The target was a DUF302 domain-containing protein: MLFKLSTDKTVSAAAAALQVAVQANHFGVMQVHNLKETMTKKGVEFIPECLIFEVCQPQQAKKVLEQDMSISTALPCRISIYEEEGKTVLATLKPTTLLAMFNVPQLEVVARDVENTIVKIMKEAASN

The starting binder was a nanobody, numbered sequentially along its chain: QVQLVESGGALVQPGGSLRLSCAASGFTSSNHIDRWYRQAPGKEREWVAGIHVLFKHISYEDSVEGRFTISRDDARNTVYLQMNSLKPEDTAVYYCTKRKYPFGGGPPEDYWGQGTQVTVSS

Co-folded model of the target and the binder:
């Protein structure tokens, strides 16, 4: 279900590396959510850093949506970077797991290709 | 028409300090890296320091860490380099640069200033 990596980088360093890795692998960052910052601005204390990247490859997104527009509820792909027990973790829900929920077998290859790229991106962001 | 203008370069003695500024006009982004590069005579341009605007990630080249500090004024979109404990080997033209990451992918967009001269000499 989840793919997770740990790194000795800080959350901010891993985020910077993730943006580079996303671009290098021909995906784009659509949005980044800083959950600690958002909660702090609204008066809710939250100690650990937590960032959520929305990443997309538009051509792959088009292929998926042409089969089933309801899959838009699972897009874009999300990669979280957060603090956990003194380490930085990168995590994602596997695209193959997500797309299996829609029962569109024709998309199995696309889902695998996207997942392989996301895993590569995450490994690049996590490595020194 | 993006324009980056560096200022603050001067002649200083070893051990001295300088503060460089980079003012931007015509540039809008919240997802970019502000960077300082330098180029000494007869050498290749080298990265000095960077700050990622969105993530507030700051990094330095090893030989300047602890002596130089990069910072921003977010409201004015102005980048600074505070240079302390200057050495003769810090003599170079210093460039500010911005690297913008377009949504949806594609190559990053780089913008460069014209540079400001820093000379560290007795």
């Amino acid at each position: 279900m989840l793919f997770k990596l740990s790194t000795d980088k800080t959350v901010s360093a891993a985020a910077a590396a993730l943006q580079v890795a996303v671009q290098a692998n021909h995906f784009g960052v659509m949005q980044v959510h800083n959950l600690k910052e958002t909660m702090t601005k609204k008066g809710v204390e939250f100690i650990p850093e937590c960032l959520i990247f929305e990443v997309c490859q538009p051509q792959q997104a088009k292929k998926v949506l042409e089969q089933d527009m309801s899959i838009s509820t699972a897009l874009p792909c999300r990669i979280s970077i957060y603090e956990e027990e003194g380490k930085t973790v990168l995590a994602t829900l596997k695209p193959t797991t997500l797309l299996a929920m829609f029962n569109v077998p024709q998309l199995e290859v696309v889902a695998r290709d996207v997942e392989n790229t996301i895993v590569k991106i995450m490994k690049e962001a996590a490595s020194n | 028409q993006v324009q980056l203008v560096e200022s603050g370069g001067a002649l200083v003695q070893p051990g001295g300090s300088l503060r460089l500024s980079c003012a931007a006009s015509g540039f809008t982004s919240s997802n970019h890296i502000d960077r300082w590069y330098r180029q000494a005579p007869g050498k290749e341009r080298e990265w000095v320091a960077g700050i990622h605007v969105l993530f507030k990630h700051i990094s330095y080249e090893d030989s300047v860490e602890g002596r130089f500090t990069i910072s921003r004024d977010d409201a004015r979109n102005t980048v600074y380099l505070q240079m302390n404990s200057l050495k003769p080997e810090d003599t170079a033209v210093y460039y500010c640069t911005k690297r913008k990451y377009p949504f949806g992918g594609g190559p990053p967009e780089d913008y460069w200033g014209q540079g400001t001269q820093v000379t560290v000499s007795s």

All structures and binding effects described here came from computation, not measurement.

The first trial set N31→A + G104→W against the starting nanobody, and the predicted advantage in binding lay with that baseline. N31 in CDR1 had hydrogen-bonded to target Q19, while G104 in CDR3 had only grazed target G28, V29 and P58. The variant could not be placed reliably on the target, so either the missing amide or the added bulk may have been responsible.

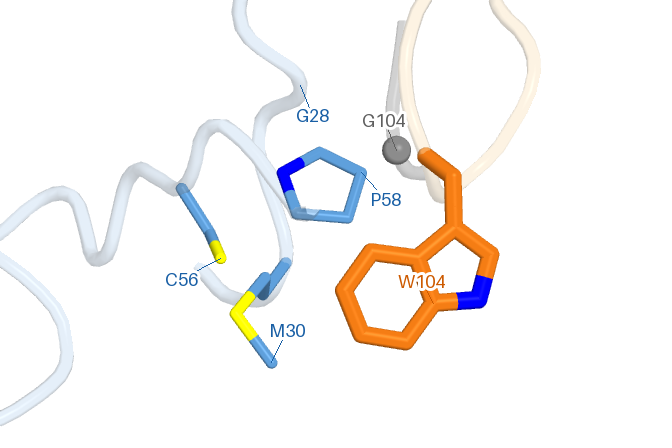
G104→W is shown near target G28, M30, C56 and P58, with the old residue gray, the new orange and the target's residues blue. Here and below, any dashes link polar atoms that lie close in one sampled model; the description keeps to bonds found in a majority of the models.

With F103→T + G104→K, predicted binding went down. F103 in CDR3 had rested against V29 and M30 on a target strand. No dependable complex emerged, but a small polar residue followed by a charged one plausibly suited that nonpolar patch poorly.

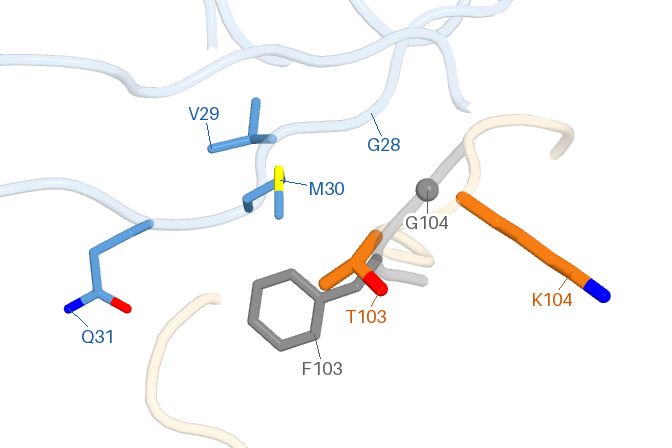
F103→T + G104→K is shown beside target G28, V29, M30 and Q31.

CDR3 was next changed by Y101→L + P108→D, and modelled binding was impaired. Y101 had lain against Q19 and Q23 on a target helix, with binder P108 also meeting Q23. The new arrangement was uncertain, though removing both rings may have cost the loop packing surface and rigidity.

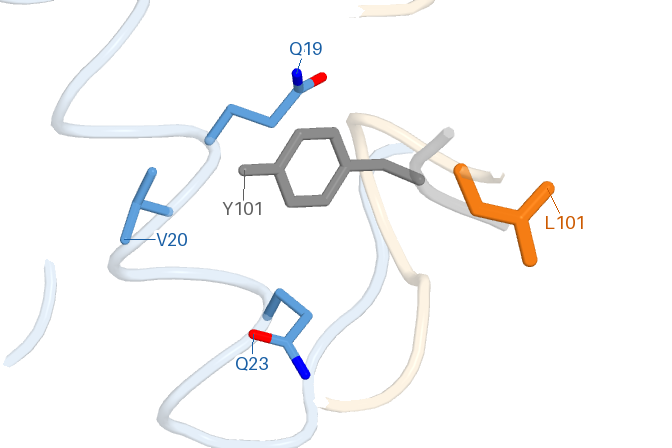
Y101→L is overlaid on the earlier design's pose, near target Q19, V20 and Q23.

Y101→F + G105→Y appeared beneficial to predicted binding and became the baseline. Lacking the hydroxyl, F101 kept target Q19 and met the nonpolar V20 in place of Q23. G105 had only brushed target F27 and G28, whereas Y105 reached P58 in a target loop, and binder F103 gained target Q31. Aromatic rings often sit well against proline, although either substitution could have supplied the gain.

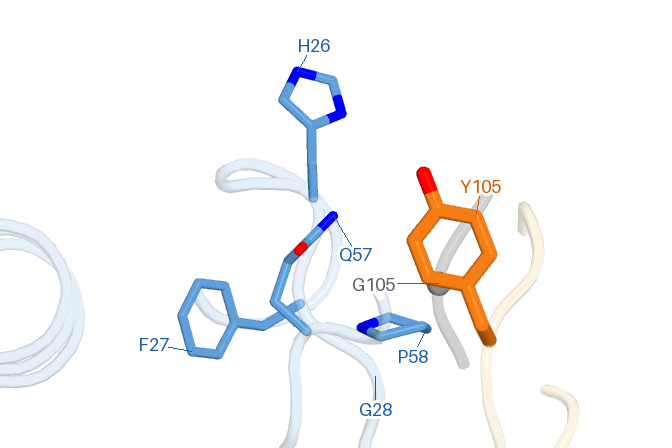
G105→Y is shown with target H26, F27, G28, Q57 and P58.

When F101→H + G104→D was made, computed recognition of the target deteriorated sharply. In the baseline, F101 covered target Q19 and V20, and G104 now formed a backbone-to-backbone hydrogen bond with target V29. The variant had no trustworthy placement; a more polar ring and a charge beside the strand may have disturbed both sites.

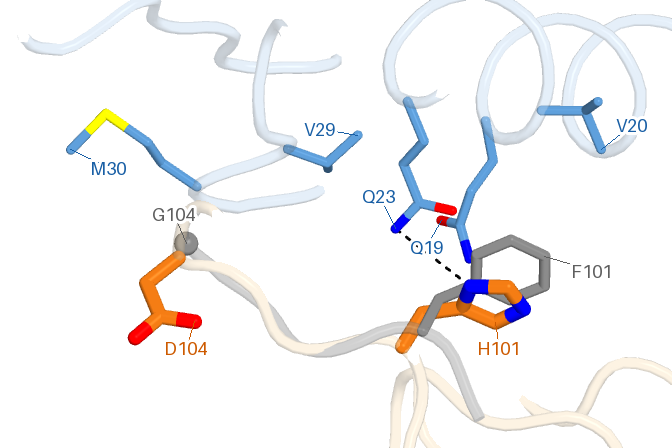
F101→H + G104→D is shown with target Q19, V20, Q23, V29 and M30.

Between H52→Y + K56→H and the baseline, the predicted advantage went to the variant, and both CDR2 substitutions were carried forward. Like the histidine, Y52 touched target A16 and hydrogen-bonded to Q19, but its larger ring also packed against Q19, a contact that binder F55 gave up. K56 had scarcely reached target E37, and H56 had no steady partner. The tyrosine was therefore the likelier contributor, though it was not tested alone.

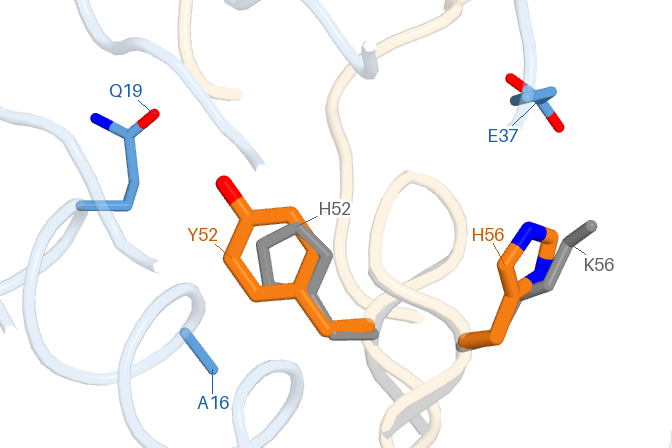
H52→Y + K56→H is shown with target A16, Q19 and E37.

With F101→M + G106→N, expected binding fell. M101 still met target Q19, but the hydrogen bond from the backbone of G106 to target Q23 disappeared, and N106 found no lasting contact. Binder F55 also lost target L51. Glycine may have allowed a loop shape that asparagine held less readily.

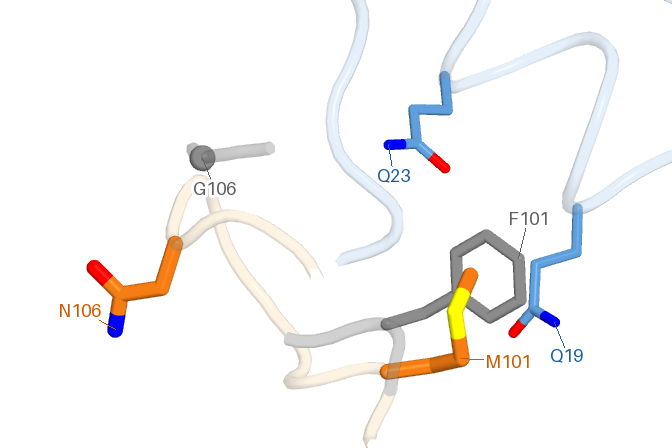
F101→M + G106→N is shown beside target Q19 and Q23.

The binder was changed by Y52→T + F101→Y, and a large predicted impairment followed. Both replaced residues had leaned on target Q19, with Y52 also hydrogen-bonding to it and covering A16. No reliable pose was found. Threonine was perhaps too short for that role, whereas tyrosine at 101 had already been accommodated in the starting design.

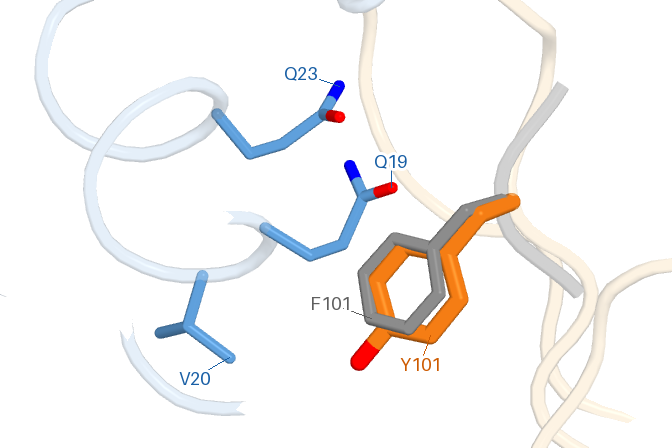
F101→Y is overlaid on the earlier design's pose, near target Q19, V20 and Q23.

G104→F + P108→S appeared detrimental to modelled binding. F104 gained packing against target G28, M30, C56 and P58, but the backbone bond to V29 went, and neighbouring binder F103 lost target V29, M30 and Q31. S108 only skimmed target Q23, where proline had packed. The new ring seemed to win its contacts at its neighbour's expense.

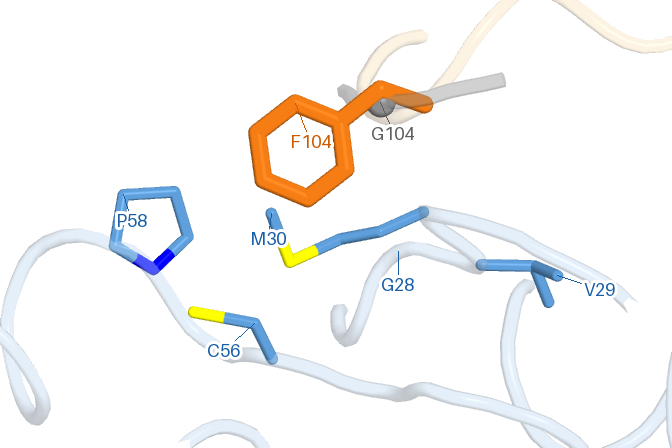
G104→F is shown with target G28, V29, M30, C56 and P58.

Once Y52→H + Y105→G was made, predicted recognition worsened greatly. These reversions removed one tyrosine from target A16 and Q19, and another that by now spread across target G28, M30, C56, Q57 and P58. The variant's position was unresolved, consistent with one or both rings helping to seat the binder.

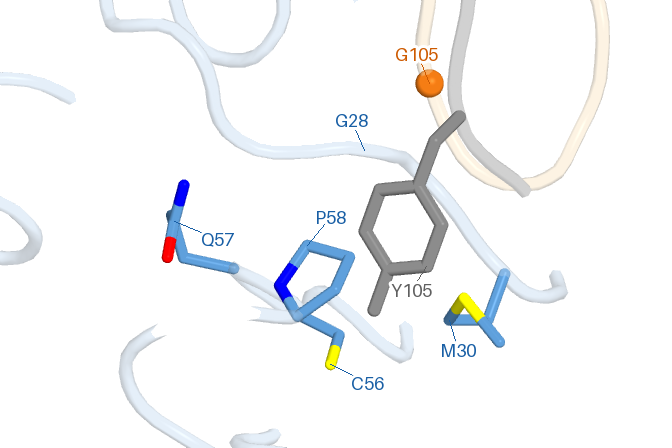
Y105→G is shown with target G28, M30, C56, Q57 and P58.

Compared with F101→M + Y105→F, the baseline kept the computed advantage. M101 only brushed target Q19 and Q23, where phenylalanine had packed against Q19. F105 retained target G28, M30 and P58 and added F27, but left C56 and Q57. Although binder P102 gained target Q23, G106 lost its bond to that residue, F103 lost target M30, and F55 lost target L51. Two conservative substitutions thus seemed to shift the wider interface.

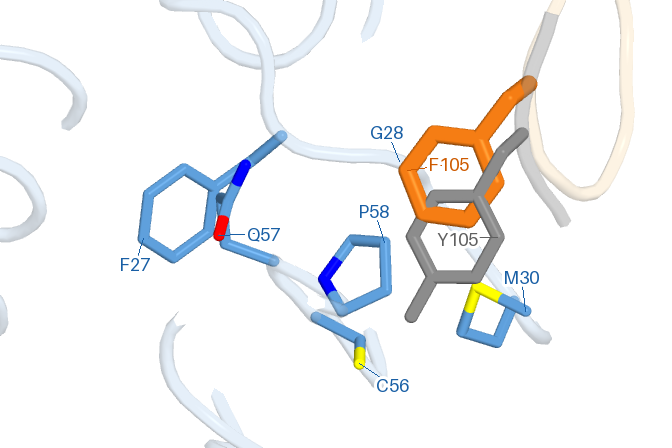
Y105→F is shown with target F27, G28, M30, C56, Q57 and P58.

With F55→S + Y105→Q, predicted binding declined. F55 in CDR2 had bridged the target's helix (S12, A15, A16) and strands (V32, L51, F53), whereas S55 reached only S12, hydrogen-bonding to its backbone. Q105 kept target P58 and bonded to the backbone of target H26. Binder H56 also gained a hydrogen bond to target E37, and Y52 reached target A15. These additions apparently could not repay the lost aromatic packing.

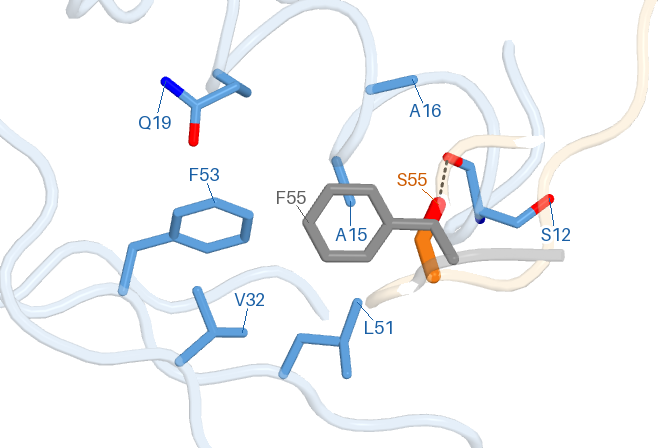
F55→S is shown with target S12, A15, A16, V32, L51 and F53.

CDR3 was altered by F103→R + G106→Y, and modelled binding was severely impaired. F103 had covered target V29, M30 and Q31, and the G106 backbone had bonded to target Q23. With no credible complex to inspect, both a charge on the strand patch and a bulky replacement for glycine remained possible causes.

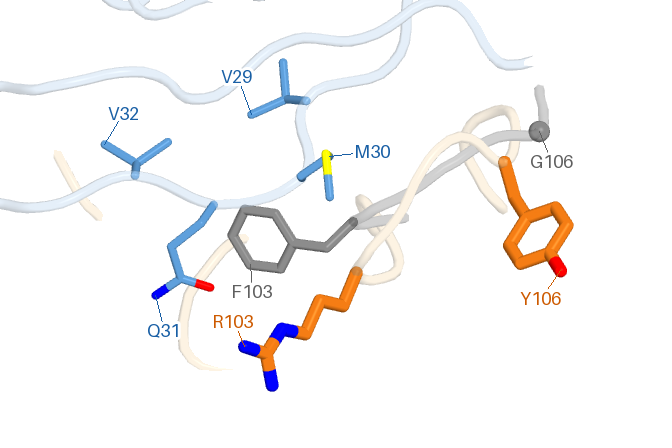
F103→R + G106→Y is shown with target V29, M30, Q31 and V32.

F101→Y + F103→W appeared favorable for predicted binding, and this variant became the baseline. Y101 kept target Q19 and added Q23, while W103 kept target V29, M30 and Q31 and extended to V32. The larger indole plausibly covered more of the strand, and tyrosine may have suited the polar glutamines, but their effects were not separated.

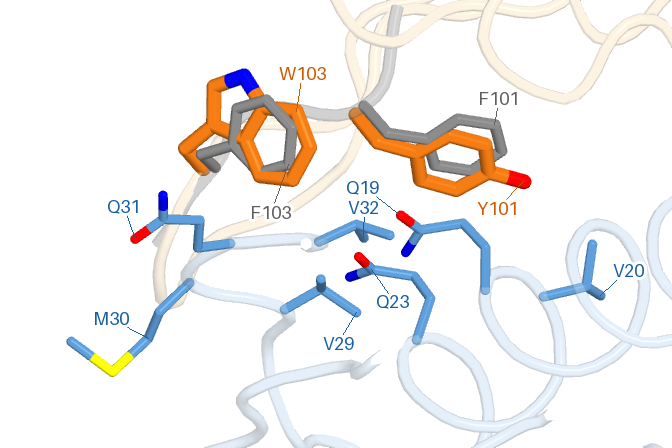
F101→Y + F103→W is shown with target Q19, Q23, V29, M30, Q31 and V32.

When F55→I + P102→G was introduced, expected recognition deteriorated steeply. F55 had sat against target A15, A16, V32, L51 and F53, while P102 only grazed target Q23 and V29. The variant could not be positioned with confidence. Isoleucine may have filled the hydrophobic site poorly, and glycine may have loosened CDR3.

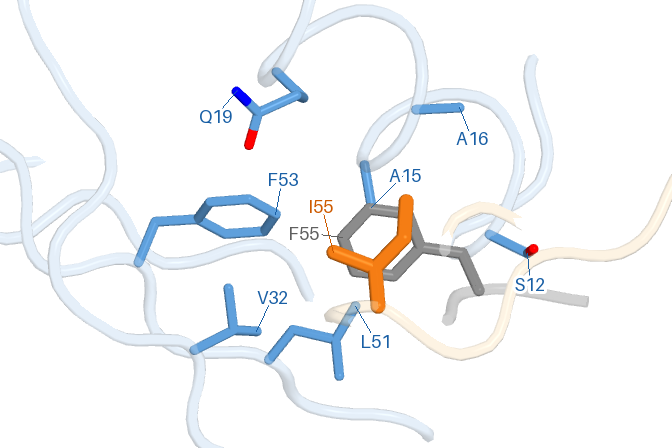
F55→I is shown with target A15, A16, V32, L51 and F53.

For Y52→H + Y101→Q against the baseline, the prediction strongly favored the baseline. H52 kept target A16 and the hydrogen bond to Q19 but no longer packed against Q19. Q101 still met target Q19 and now hydrogen-bonded to Q23, while binder G106 and P108 both lost hold of Q23. Hydrogen bonding again seemed a poor exchange for broad ring contact.

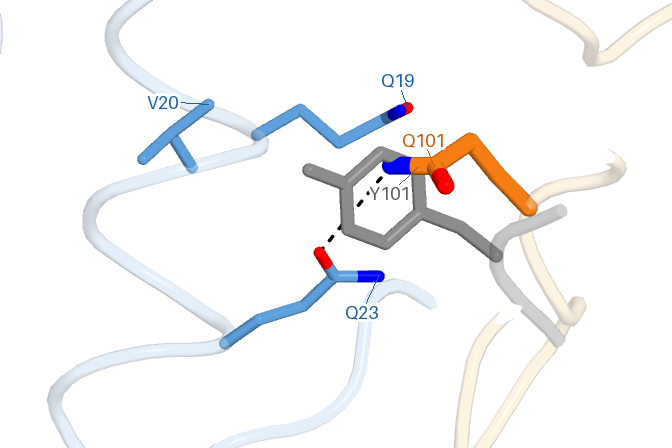
Y101→Q is shown beside target Q19, V20 and Q23.

CDR2 was changed by L54→F + F55→V, and a large impairment in computed binding followed. L54 had only a glancing contact with target V32, whereas F55 spanned helix and strands. No convincing pose resulted, suggesting that a ring at 54 could not stand in for the ring at 55.

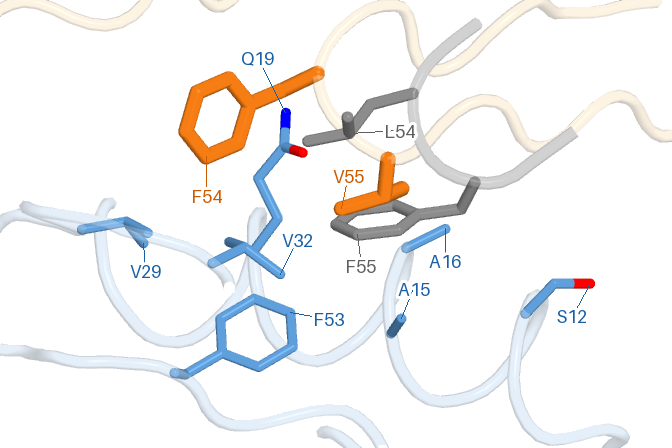
L54→F + F55→V is shown with target A15, A16, Q19, V29, V32 and F53.

F55→L + G104→D appeared highly detrimental to predicted binding. It replaced both the ring against target A15, A16, V32, L51 and F53 and the glycine bonded to the backbone of target V29. The new contacts could not be established, and since other substitutions at both positions had accompanied losses, neither could be singled out.

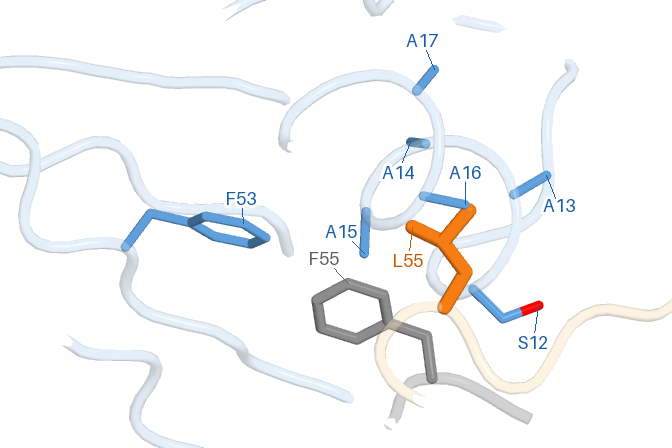
F55→L is overlaid on the earlier design's pose, near target S12, A15, A16 and F53.

The best design overall was the baseline reached with F101→Y + F103→W. Relative to the start it carried H52→Y + K56→H + F103→W + G105→Y, position 101 having returned to tyrosine. It was predicted to bind far better than the starting nanobody, with moderate confidence in the modelled interface.

Its sequence was: QVQLVESGGALVQPGGSLRLSCAASGFTSSNHIDRWYRQAPGKEREWVAGIYVLFHHISYEDSVEGRFTISRDDARNTVYLQMNSLKPEDTAVYYCTKRKYPWGYGPPEDYWGQGTQVTVSS

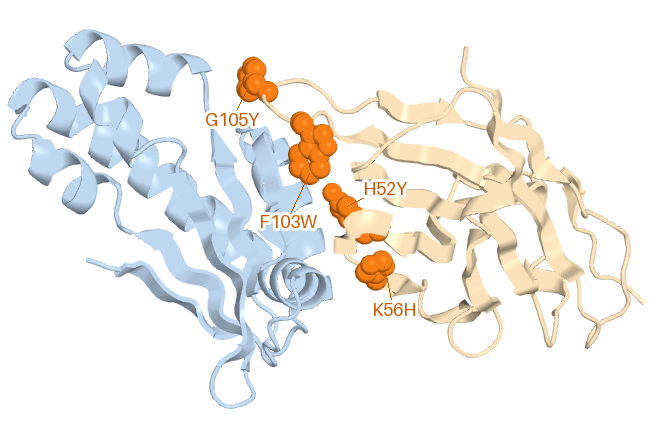
The whole final complex is shown with the target pale blue, the binder pale orange and side chains differing from the start as orange spheres.

The predictions favored aromatic side chains spread over the target's helix and neighbouring strands, although paired substitutions left each positional preference an inference. Along the helix, they favored binder Y52 against target A16 and Q19, and tyrosine or phenylalanine at 101 against Q19. In support, binder N31 bonded to target Q19, H57 covered target S12, A13 and A16, and P108 met target Q23. They also favored binder F55 in the hydrophobic site between helix and strands, W103 along target V29 to V32, and Y105 against target P58.

Between the CDR3 rings, the predictions favored glycine at binder positions 104 and 106, whose backbones bonded to target V29 and Q23, respectively. The changes to avoid were adding side chains at those glycines, putting smaller aliphatic or polar residues at 55, and trading the interface rings for polar or charged groups, even where new hydrogen bonds formed.